The target is the major tail protein of an unclassified tailed phage (Caudoviricetes), or possibly one domain of it.

Target sequence: MGCLNKLNKAILVDCDGGATGVAEMLLVNFADISFKSVANGVANVDLIAGTKAVLVESNKKGVNATEEIKQNDNAPTALTQAVTFTLYQGNANGTQIVNQILNGTFLALVKTKAGRIRAYGYNYGLSVTAISEDLNANGGFTTITLSTPENVIGEARLNFSETSYINPLRAAAIVTES

Starting minibinder: SPERERRLRERFQKKQKEFVARLFALMEDARENGMSSKELNQQIKPLIEENKKIPRDYVQQLQQ

The two are predicted to dock like this:
């Protein structure tokens, strides 16, 4: 179906959905963050020395990132954020990475194919809310959803420093295997 | 304070280790017994629902 017949900027985002779409993301454990800052809507984080983010690359079963409007009676409207991705668990390294993700609360730095970086879970983190196993694939694939916790105020849409994403965060990151 | 944050993190990590141990034991049992993906995922769901409050409580307490 042709999205080319819709010229509204909001519809372009909707038509492209995940197609604009996620190229990759970095998962940063909240416990590893030593400092957070925001200037002019652009976030940055510093990590505790020796700690590393986890790089998840988008492929056919790749990364999906979503936001939903959360209406609050006594607070401004906010967002519930989620990332969904699939990891191969057929070797010890993959199993260790899945274990690390399930044991933590994460900031997700989502890189679009256009190169923009958005922060998901900046204030309340993203924590596991769904797991699905595909036992029929060689050694198994694990699909994980990390989401904003229930009963928190919620998040705002937030860009992240492209410079800091590239170096040091991505450059030092643990790479997931396929 | 740093000490409070350390105690909160340790409590959270202990509870999450128990959750992950149960989850991995379930996955291992499913493989050994030839459980279908559908059956396994149906058993995983209540475990996830039970665990959701642990990370929520942790991040809320960090914000205090």
């Amino acid at each position: 179906m042709g999205c080319l017949n819709k010229l509204n900027k909001a519809i372009l985002v909707d038509c492209d959905g995940g197609a604009t779409g996620v190229a990759e993301m970095l998962l940063v454990n909240f416990a590893d963050i030593s400092f957070k800052s925001v200037a002019n809507g652009v976030a940055n984080v510093d990590l505790i020395a020796g700690t590393k983010a986890v790089l998840v690359e988008s492929n056919k079963k790749g990364v999906n990132a979503t936001e939903e409007i959360k209406q609050n009676d006594n607070a401004p409207t906010a967002l519930t954020q989620a990332v969904t991705f699939t990891l191969y668990q057929g070797n010890a390294n993959g199993t260790q990475i899945v274990n690390q993700i399930l044991n933590g609360t994460f900031l997700a730095l989502v890189k679009t194919k256009a190169g923009r970086i958005r922060a998901y879970g900046y204030n309340y983190g993203l924590s596991v809310t769904a797991i699905s196993e595909d036992l029929n694939a060689n050694g198994g694939f694990t699909t994980i959803t990390l989401s904003t916790p229930e009963n928190v105020i919620g998040e705002a849409r937030l860009n992240f420093s492209e410079t800091s994403y590239i170096n040091p965060l991505r450059a030092a990151a643990i790479v997931t295997e396929s | 304070s740093p000490e409070r944050e350390r105690r909160l993190r340790e409590r959270f990590q202990k509870k999450q280790k128990e959750f992950v141990a149960r989850l991995f034991a379930l996955m291992e049992d499913a493989r050994e017994n030839g459980m279908s993906s559908k059956e396994l995922n149906q058993q995983i769901k209540p475990l996830i629902e039970e665990n959701k409050k642990i990370p929520r409580d942790y991040v809320q307490q960090l914000q205090q």

The site spans a helix around Thr95 to Asn103, a strand from Leu126 to Asp134, and neighboring loops. The binder covers it with two helices. It has 64 residues, so any higher residue number here belongs to the target. All structures and binding effects are computed from modelled interfaces, not measured. Each mutant is compared with the baseline, the best design so far.

Problem: In the binder's first helix, Phe12 rests on the target's Gly104, and the backbone of Lys17 hydrogen-bonds to Asn103. What do F12L and K17P do?

Solution: The mutant is far less likely to bind, by the model, which cannot place it reliably. Proline lacks an amide hydrogen and probably disrupts the helix, though the smaller Leu12 may contribute.

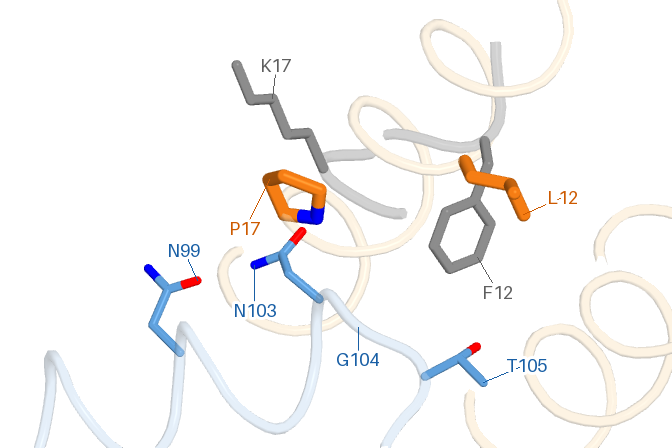
F12L and K17P overlaid on the baseline pose near Asn103 and Gly104, with old side chains gray, new ones orange and target residues blue. In every panel, a dashed line is a polar contact in that particular model; only those that persist from model to model count as bonds in the text.

Problem: Met27 lies against Glu133, and Pro55, in the second helix, touches Ser127. How do M27F and P55F fare?

Solution: They come out far ahead in the prediction and enter the baseline. Phe27 keeps the Glu133 contact, while Phe55 reaches Thr105, Leu126, Ser127, Thr148 and Pro149. The ring plausibly fills space between strand and loops, and losing proline may also steady the helix.

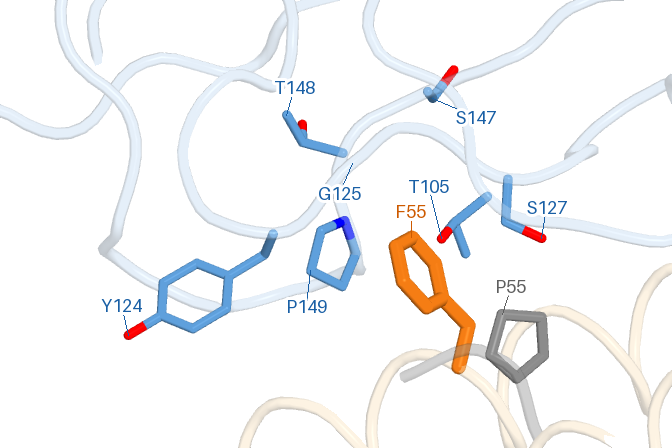
P55F beside Thr105, Ser127, Thr148 and Pro149.

Problem: Gln16 hydrogen-bonds to Ser127 and the Gly104 backbone, while Phe24 leans on Thr95 and Asn99 in the target's helix. What follows from Q16Y with F24Q?

Solution: The pair is expected to hurt badly, and no trustworthy complex emerges. Tyrosine may be too bulky for glutamine's polar niche, and Gln24 gives up an aromatic face. Either could be responsible.

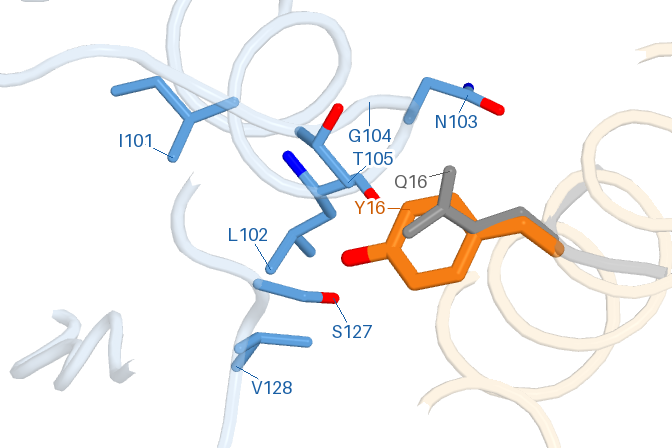
Q16Y overlaid on the baseline pose near Gly104 and Ser127.

Problem: Met35, in the binder's loop, grazes Leu135, and Phe55 sits among Leu126, Ser127 and Pro149. What happens with M35Q and the reversion F55P?

Solution: This mutant is predicted to bind much worse. Gln35 is as peripheral as methionine was, but Pro55 retains only Ser127, and Gln16 rearranges its hydrogen bonds. The likeliest cause is proline's return, which suggests that its removal mattered in the earlier gain.

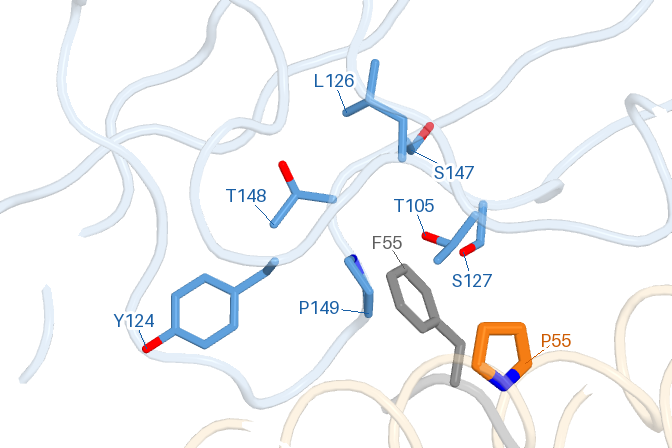
F55P beside Leu126, Ser127 and Pro149.

Problem: Phe27 contacts Glu133, and Asn41 hydrogen-bonds to Ser132 and the Glu133 backbone. With that acidic residue nearby, how do F27R and N41R perform?

Solution: They are predicted to destabilize the complex severely, leaving its geometry uncertain. Asparagine's short amide suits the edge of a strand, and a long arginine may be unable to reproduce those bonds. That makes N41R a suspect, although it is not tested alone.

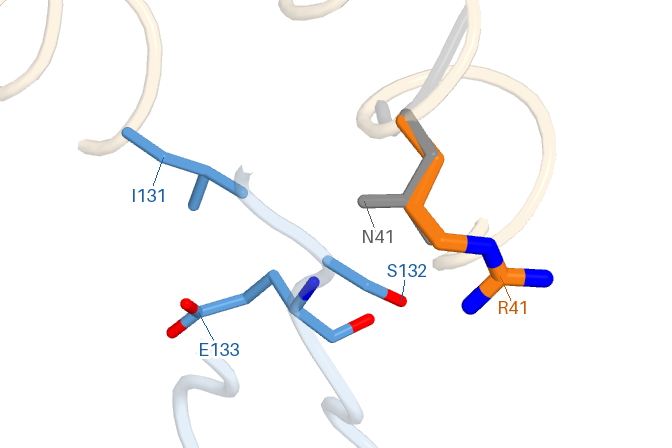
N41R overlaid on the baseline pose near Ser132 and Glu133.

Problem: Asn51 hydrogen-bonds to Ser127 and the Val128 backbone, and Phe27 still meets Glu133. What is the effect of F27N with N51G?

Solution: The mutant falls far behind in the prediction, with no dependable binding mode. Glycine leaves no side chain against the strand and tends to loosen helices, while Asn27 may be too short to reach the target.

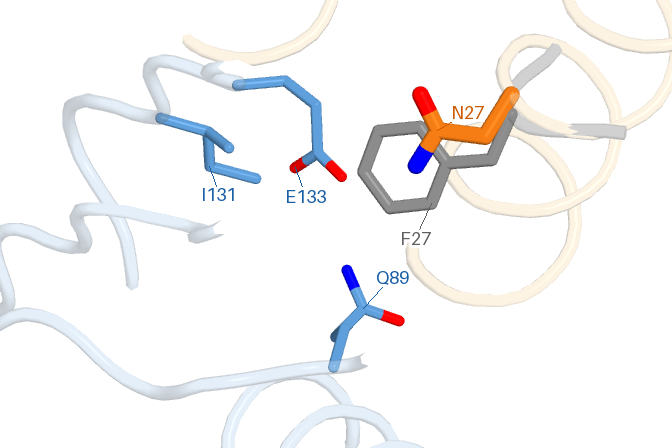
F27N overlaid on the baseline pose near Gln89, Ile131 and Glu133.

Problem: Gln16 bonds to Gly104 and Ser127, whereas Lys17 only brushes Asn103. How does the model judge Q16R with K17L?

Solution: It predicts worse binding. Arg16 bonds to Ser127 and the backbones of Asn103 and Gly104, and Leu17 stays marginal. However, the binder's Phe12 loses Thr105, and Asn51 loses its bond to Ser127. The longer arginine may secure its own contacts at its neighbors' expense.

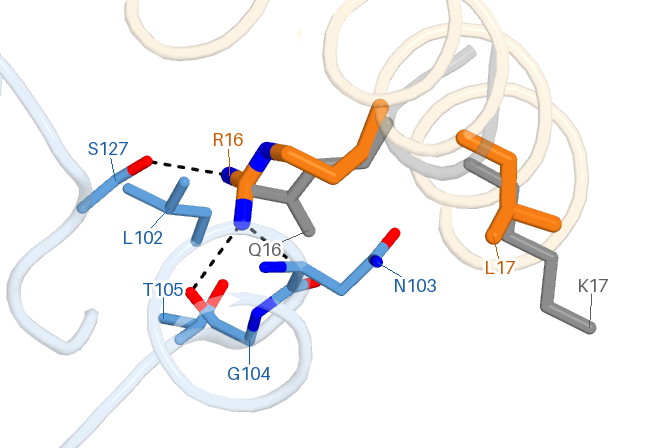
Q16R and K17L beside Asn103, Gly104 and Ser127.

Problem: Glu28 has no lasting contact with the target, and Gln60, late in the second helix, rests on Val152. Where do E28D and Q60L lead?

Solution: They are expected to help, and both join the baseline. Asp28 remains out of contact. Leu60 meets Val152, which Val59 releases, and Arg56 gains a hydrogen bond to the Glu150 backbone. Leucine is a natural nonpolar partner for valine and the likelier contributor, though the changes are not separated.

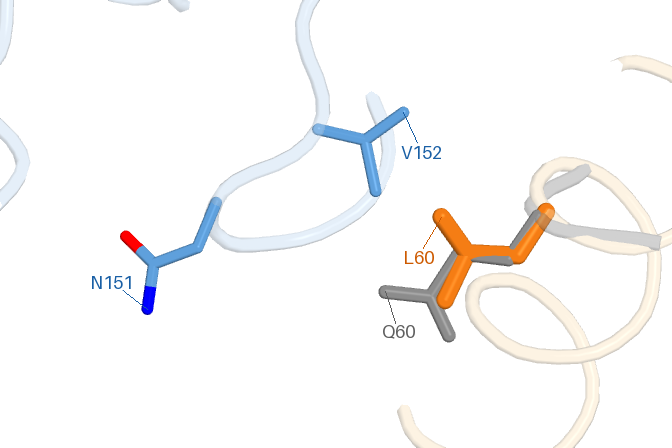
Q60L beside Asn151 and Val152.

Problem: Gln13 makes no steady contact, while Phe55 nestles against Thr105, Leu126, Ser127, Thr148 and Pro149. What comes of Q13E and F55Y?

Solution: The prediction puts this mutant far behind. Glu13 stays clear of the target. Tyr55 hydrogen-bonds to Thr105 and the Gly104 backbone but loses Leu126, Thr148 and Pro149, and Gln16 lets go of Ser127. Accommodating the hydroxyl seems to pull the ring from its seat, although the new charge at position 13 could also matter.

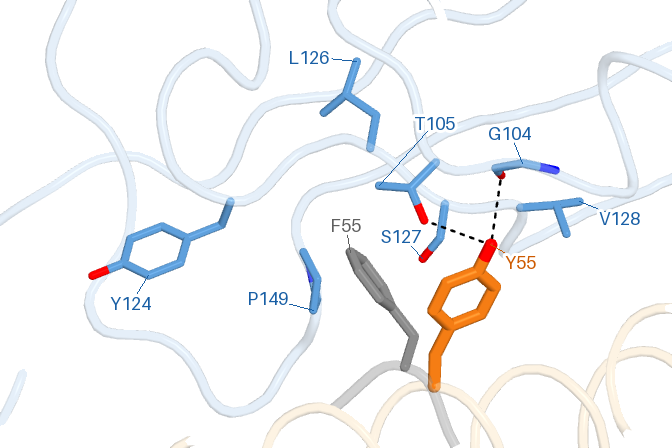
F55Y beside Gly104, Thr105, Ser127 and Pro149.

Problem: Lys17 skims Asn103, and Leu40 lies across Glu133 and Leu135. What do K17L and L40V do together?

Solution: They are predicted to destabilize the complex greatly. Leu17 remains at the fringe, and Val40 keeps Leu135 but no longer reaches Glu133. Valine is shorter and less suited to helices, which may explain the loss. K17L cannot be cleared, since both mutants carrying it fall behind.

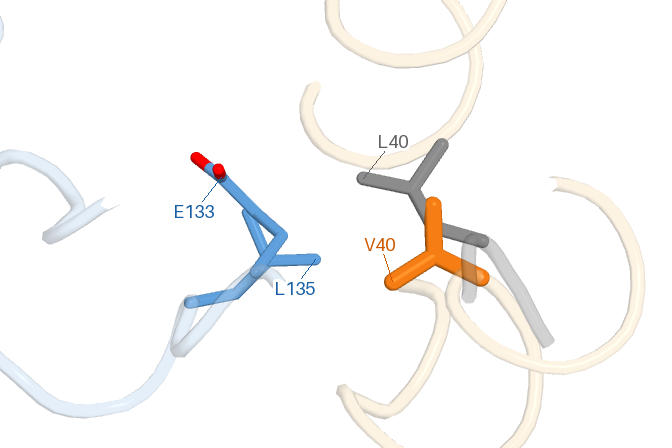
L40V beside Glu133 and Leu135.

Problem: Along the target's strand, Ile48 covers Thr129, Ala130 and Ile131, and Asn51 bonds to Ser127 and Val128. How do I48L and N51F compare with the baseline?

Solution: They are predicted to stabilize the complex and are carried forward. Leu48 shifts to Val128, Thr129 and Ala130, while Phe51 lies over Ser127 and Val128. Nonpolar coverage of the strand apparently outweighs asparagine's lost hydrogen bonds, though neither change can take the credit alone.

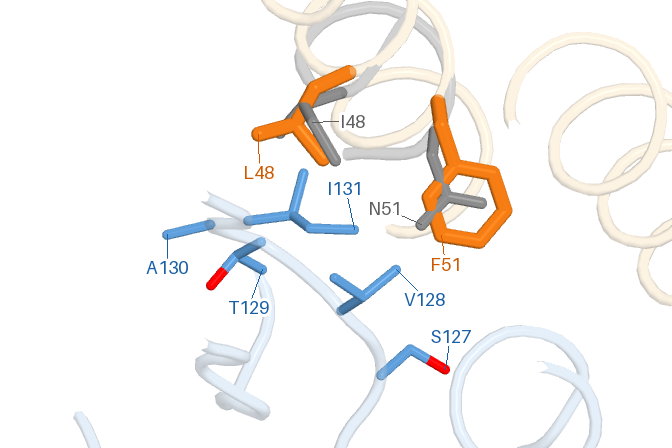
I48L and N51F along the strand from Ser127 to Ile131.

Problem: Phe27 touches Glu133, and Leu48 spans Val128 to Ala130. What results from F27R with L48T?

Solution: Predicted binding is about the same, so the baseline stands. Arg27 hydrogen-bonds to Gln89, Thr48 touches only Thr129, and the binder's Phe24 picks up Leu102. The gains may offset the thinner coverage of the strand. Arginine's acceptance here also casts more suspicion on the earlier N41R.

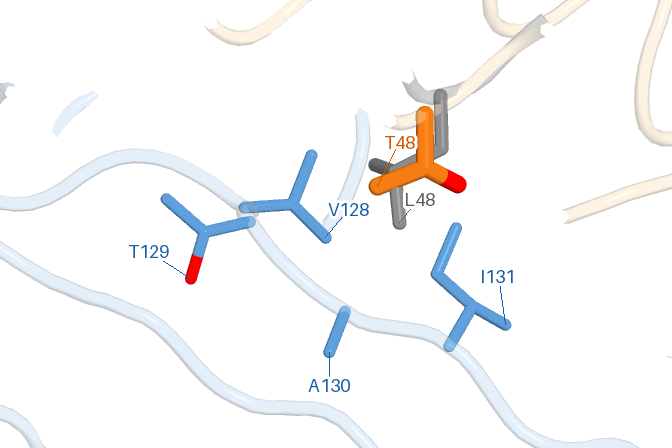
L48T beside Val128, Thr129 and Ala130.

Problem: Phe27 lies on Glu133, and Phe55 on Leu126, Ser127, Thr148 and Pro149. What if both rings are replaced, through F27M and F55Q?

Solution: The prediction hardly moves, and neither change is kept. Met27 holds the Glu133 contact. Gln55 touches Ser127 and Pro149 and hydrogen-bonds to the Ser147 backbone. With Phe51 present, at least, position 55 need not be aromatic: a flexible side chain that still reaches Pro149 seems to suffice.

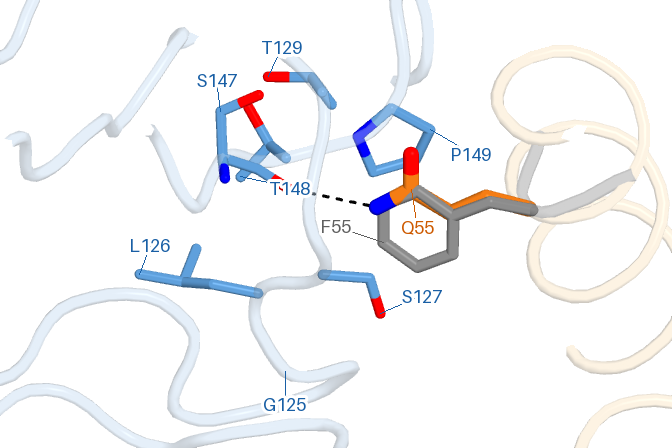
F55Q beside Ser127, Ser147 and Pro149.

Problem: Starting again from Phe27 on Glu133 and Leu48 on Val128 to Ala130, what do F27N and L48A bring?

Solution: Binding becomes far less likely, by the model, which finds no convincing placement. Alanine may leave a gap over the strand that threonine partly fills. Yet both mutants with Asn27 fare poorly, so the blame remains open.

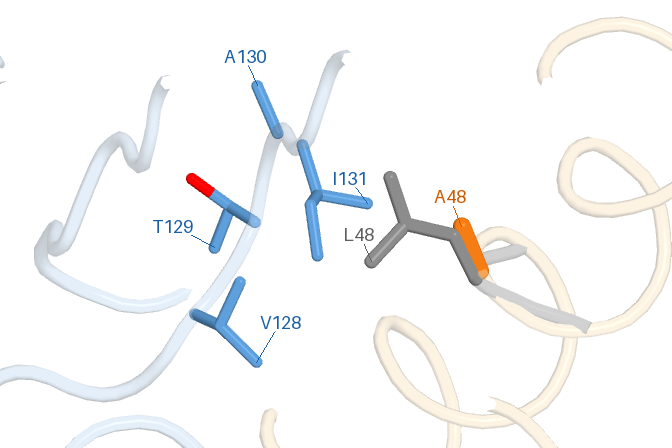
L48A overlaid on the baseline pose near Val128, Thr129 and Ala130.

Problem: Leu23 sits against Ile131, and Val59 against Tyr124 and Pro149. How does L23H with V59I turn out?

Solution: It is expected to hurt greatly, and the complex cannot be modelled with confidence. Histidine puts a polar ring against a hydrophobic partner, and isoleucine's extra carbon may crowd the target's loops. Both explanations are tentative.

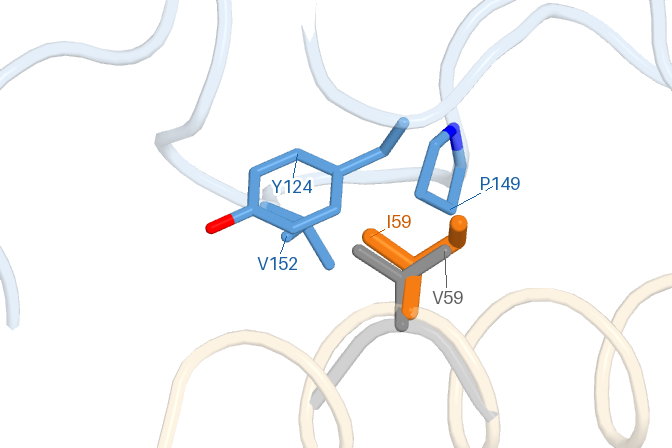
V59I overlaid on the baseline pose near Tyr124, Pro149 and Val152.

Problem: Facing the target's helix, Lys17 glances off Asn103 and Phe24 rests on Asn99. What is the effect of K17R and F24Y?

Solution: The mutant comes out level in the prediction, and the baseline stays. Arg17 remains peripheral. Tyr24 keeps Asn99 and hydrogen-bonds to Gln89 and the backbones of Thr95 and Asn99. Those bonds may only repay the cost of taking the hydroxyl out of water.

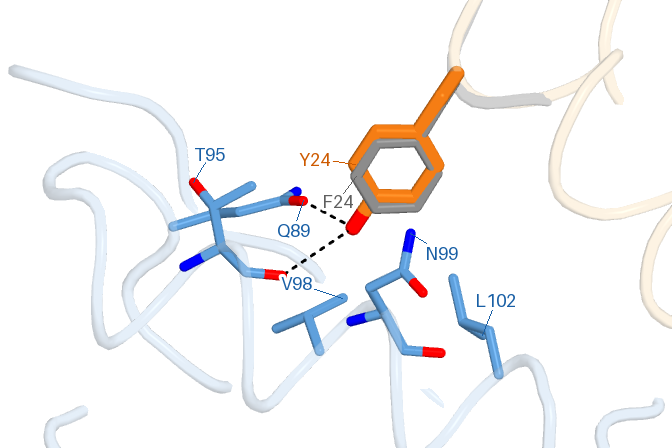
F24Y beside Gln89, Thr95 and Asn99.

Problem: Val20 fits against Leu102 and Asn103, and Arg31 forms a salt bridge with Glu133. What happens with V20M and R31I?

Solution: The mutant is predicted to bind far worse. Met20 keeps valine's partners, but Ile31 has no lasting contact, and Gln16 loses its bond to the Leu102 backbone. The missing salt bridge is the most evident explanation, though methionine's length may also disturb the fit.

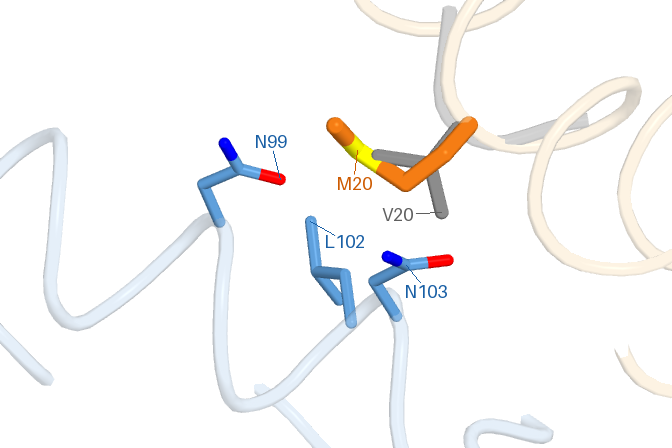
V20M beside Asn99, Leu102 and Asn103.

The best design overall carries M27F, E28D, I48L, N51F, P55F and Q60L. It is predicted to bind far better than the start, with a confidently modelled interface.

Final sequence: SPERERRLRERFQKKQKEFVARLFALFDDARENGMSSKELNQQIKPLLEEFKKIFRDYVLQLQQ

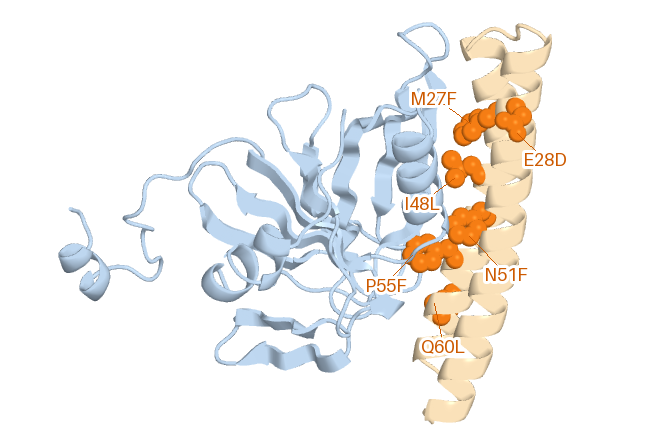
The final complex, with the target pale blue, the binder pale orange and the side chains that differ from the start as orange spheres.

What, then, does this target want? The predictions favor nonpolar coverage of its strand and adjoining loops: Leu23 on Ile131, Leu48 and Phe51 over Ser127 to Ala130, Val59 on Tyr124, and Leu60 on Val152. Position 55 does best with a side chain that reaches Pro149, either phenylalanine or, in the later baseline, glutamine.

Around Glu133, they favor keeping Arg31 for its salt bridge, Leu40 for its reach and Asn41 for its bond to the backbone, with something long or large at position 27, such as phenylalanine, methionine or arginine. Beside the target's helix, they favor Gln16 bonding to exposed backbone, a compact Val20, and an aromatic ring at position 24.

They disfavor proline or glycine within the binder's helices, tyrosine at 55, bulkier residues at 16, and cutting side chains too short along the strand. Extra hydrogen bonds alone bring no reliable predicted gain, especially when they displace existing packing. Because every mutant pairs two changes, these preferences for single positions remain inferences.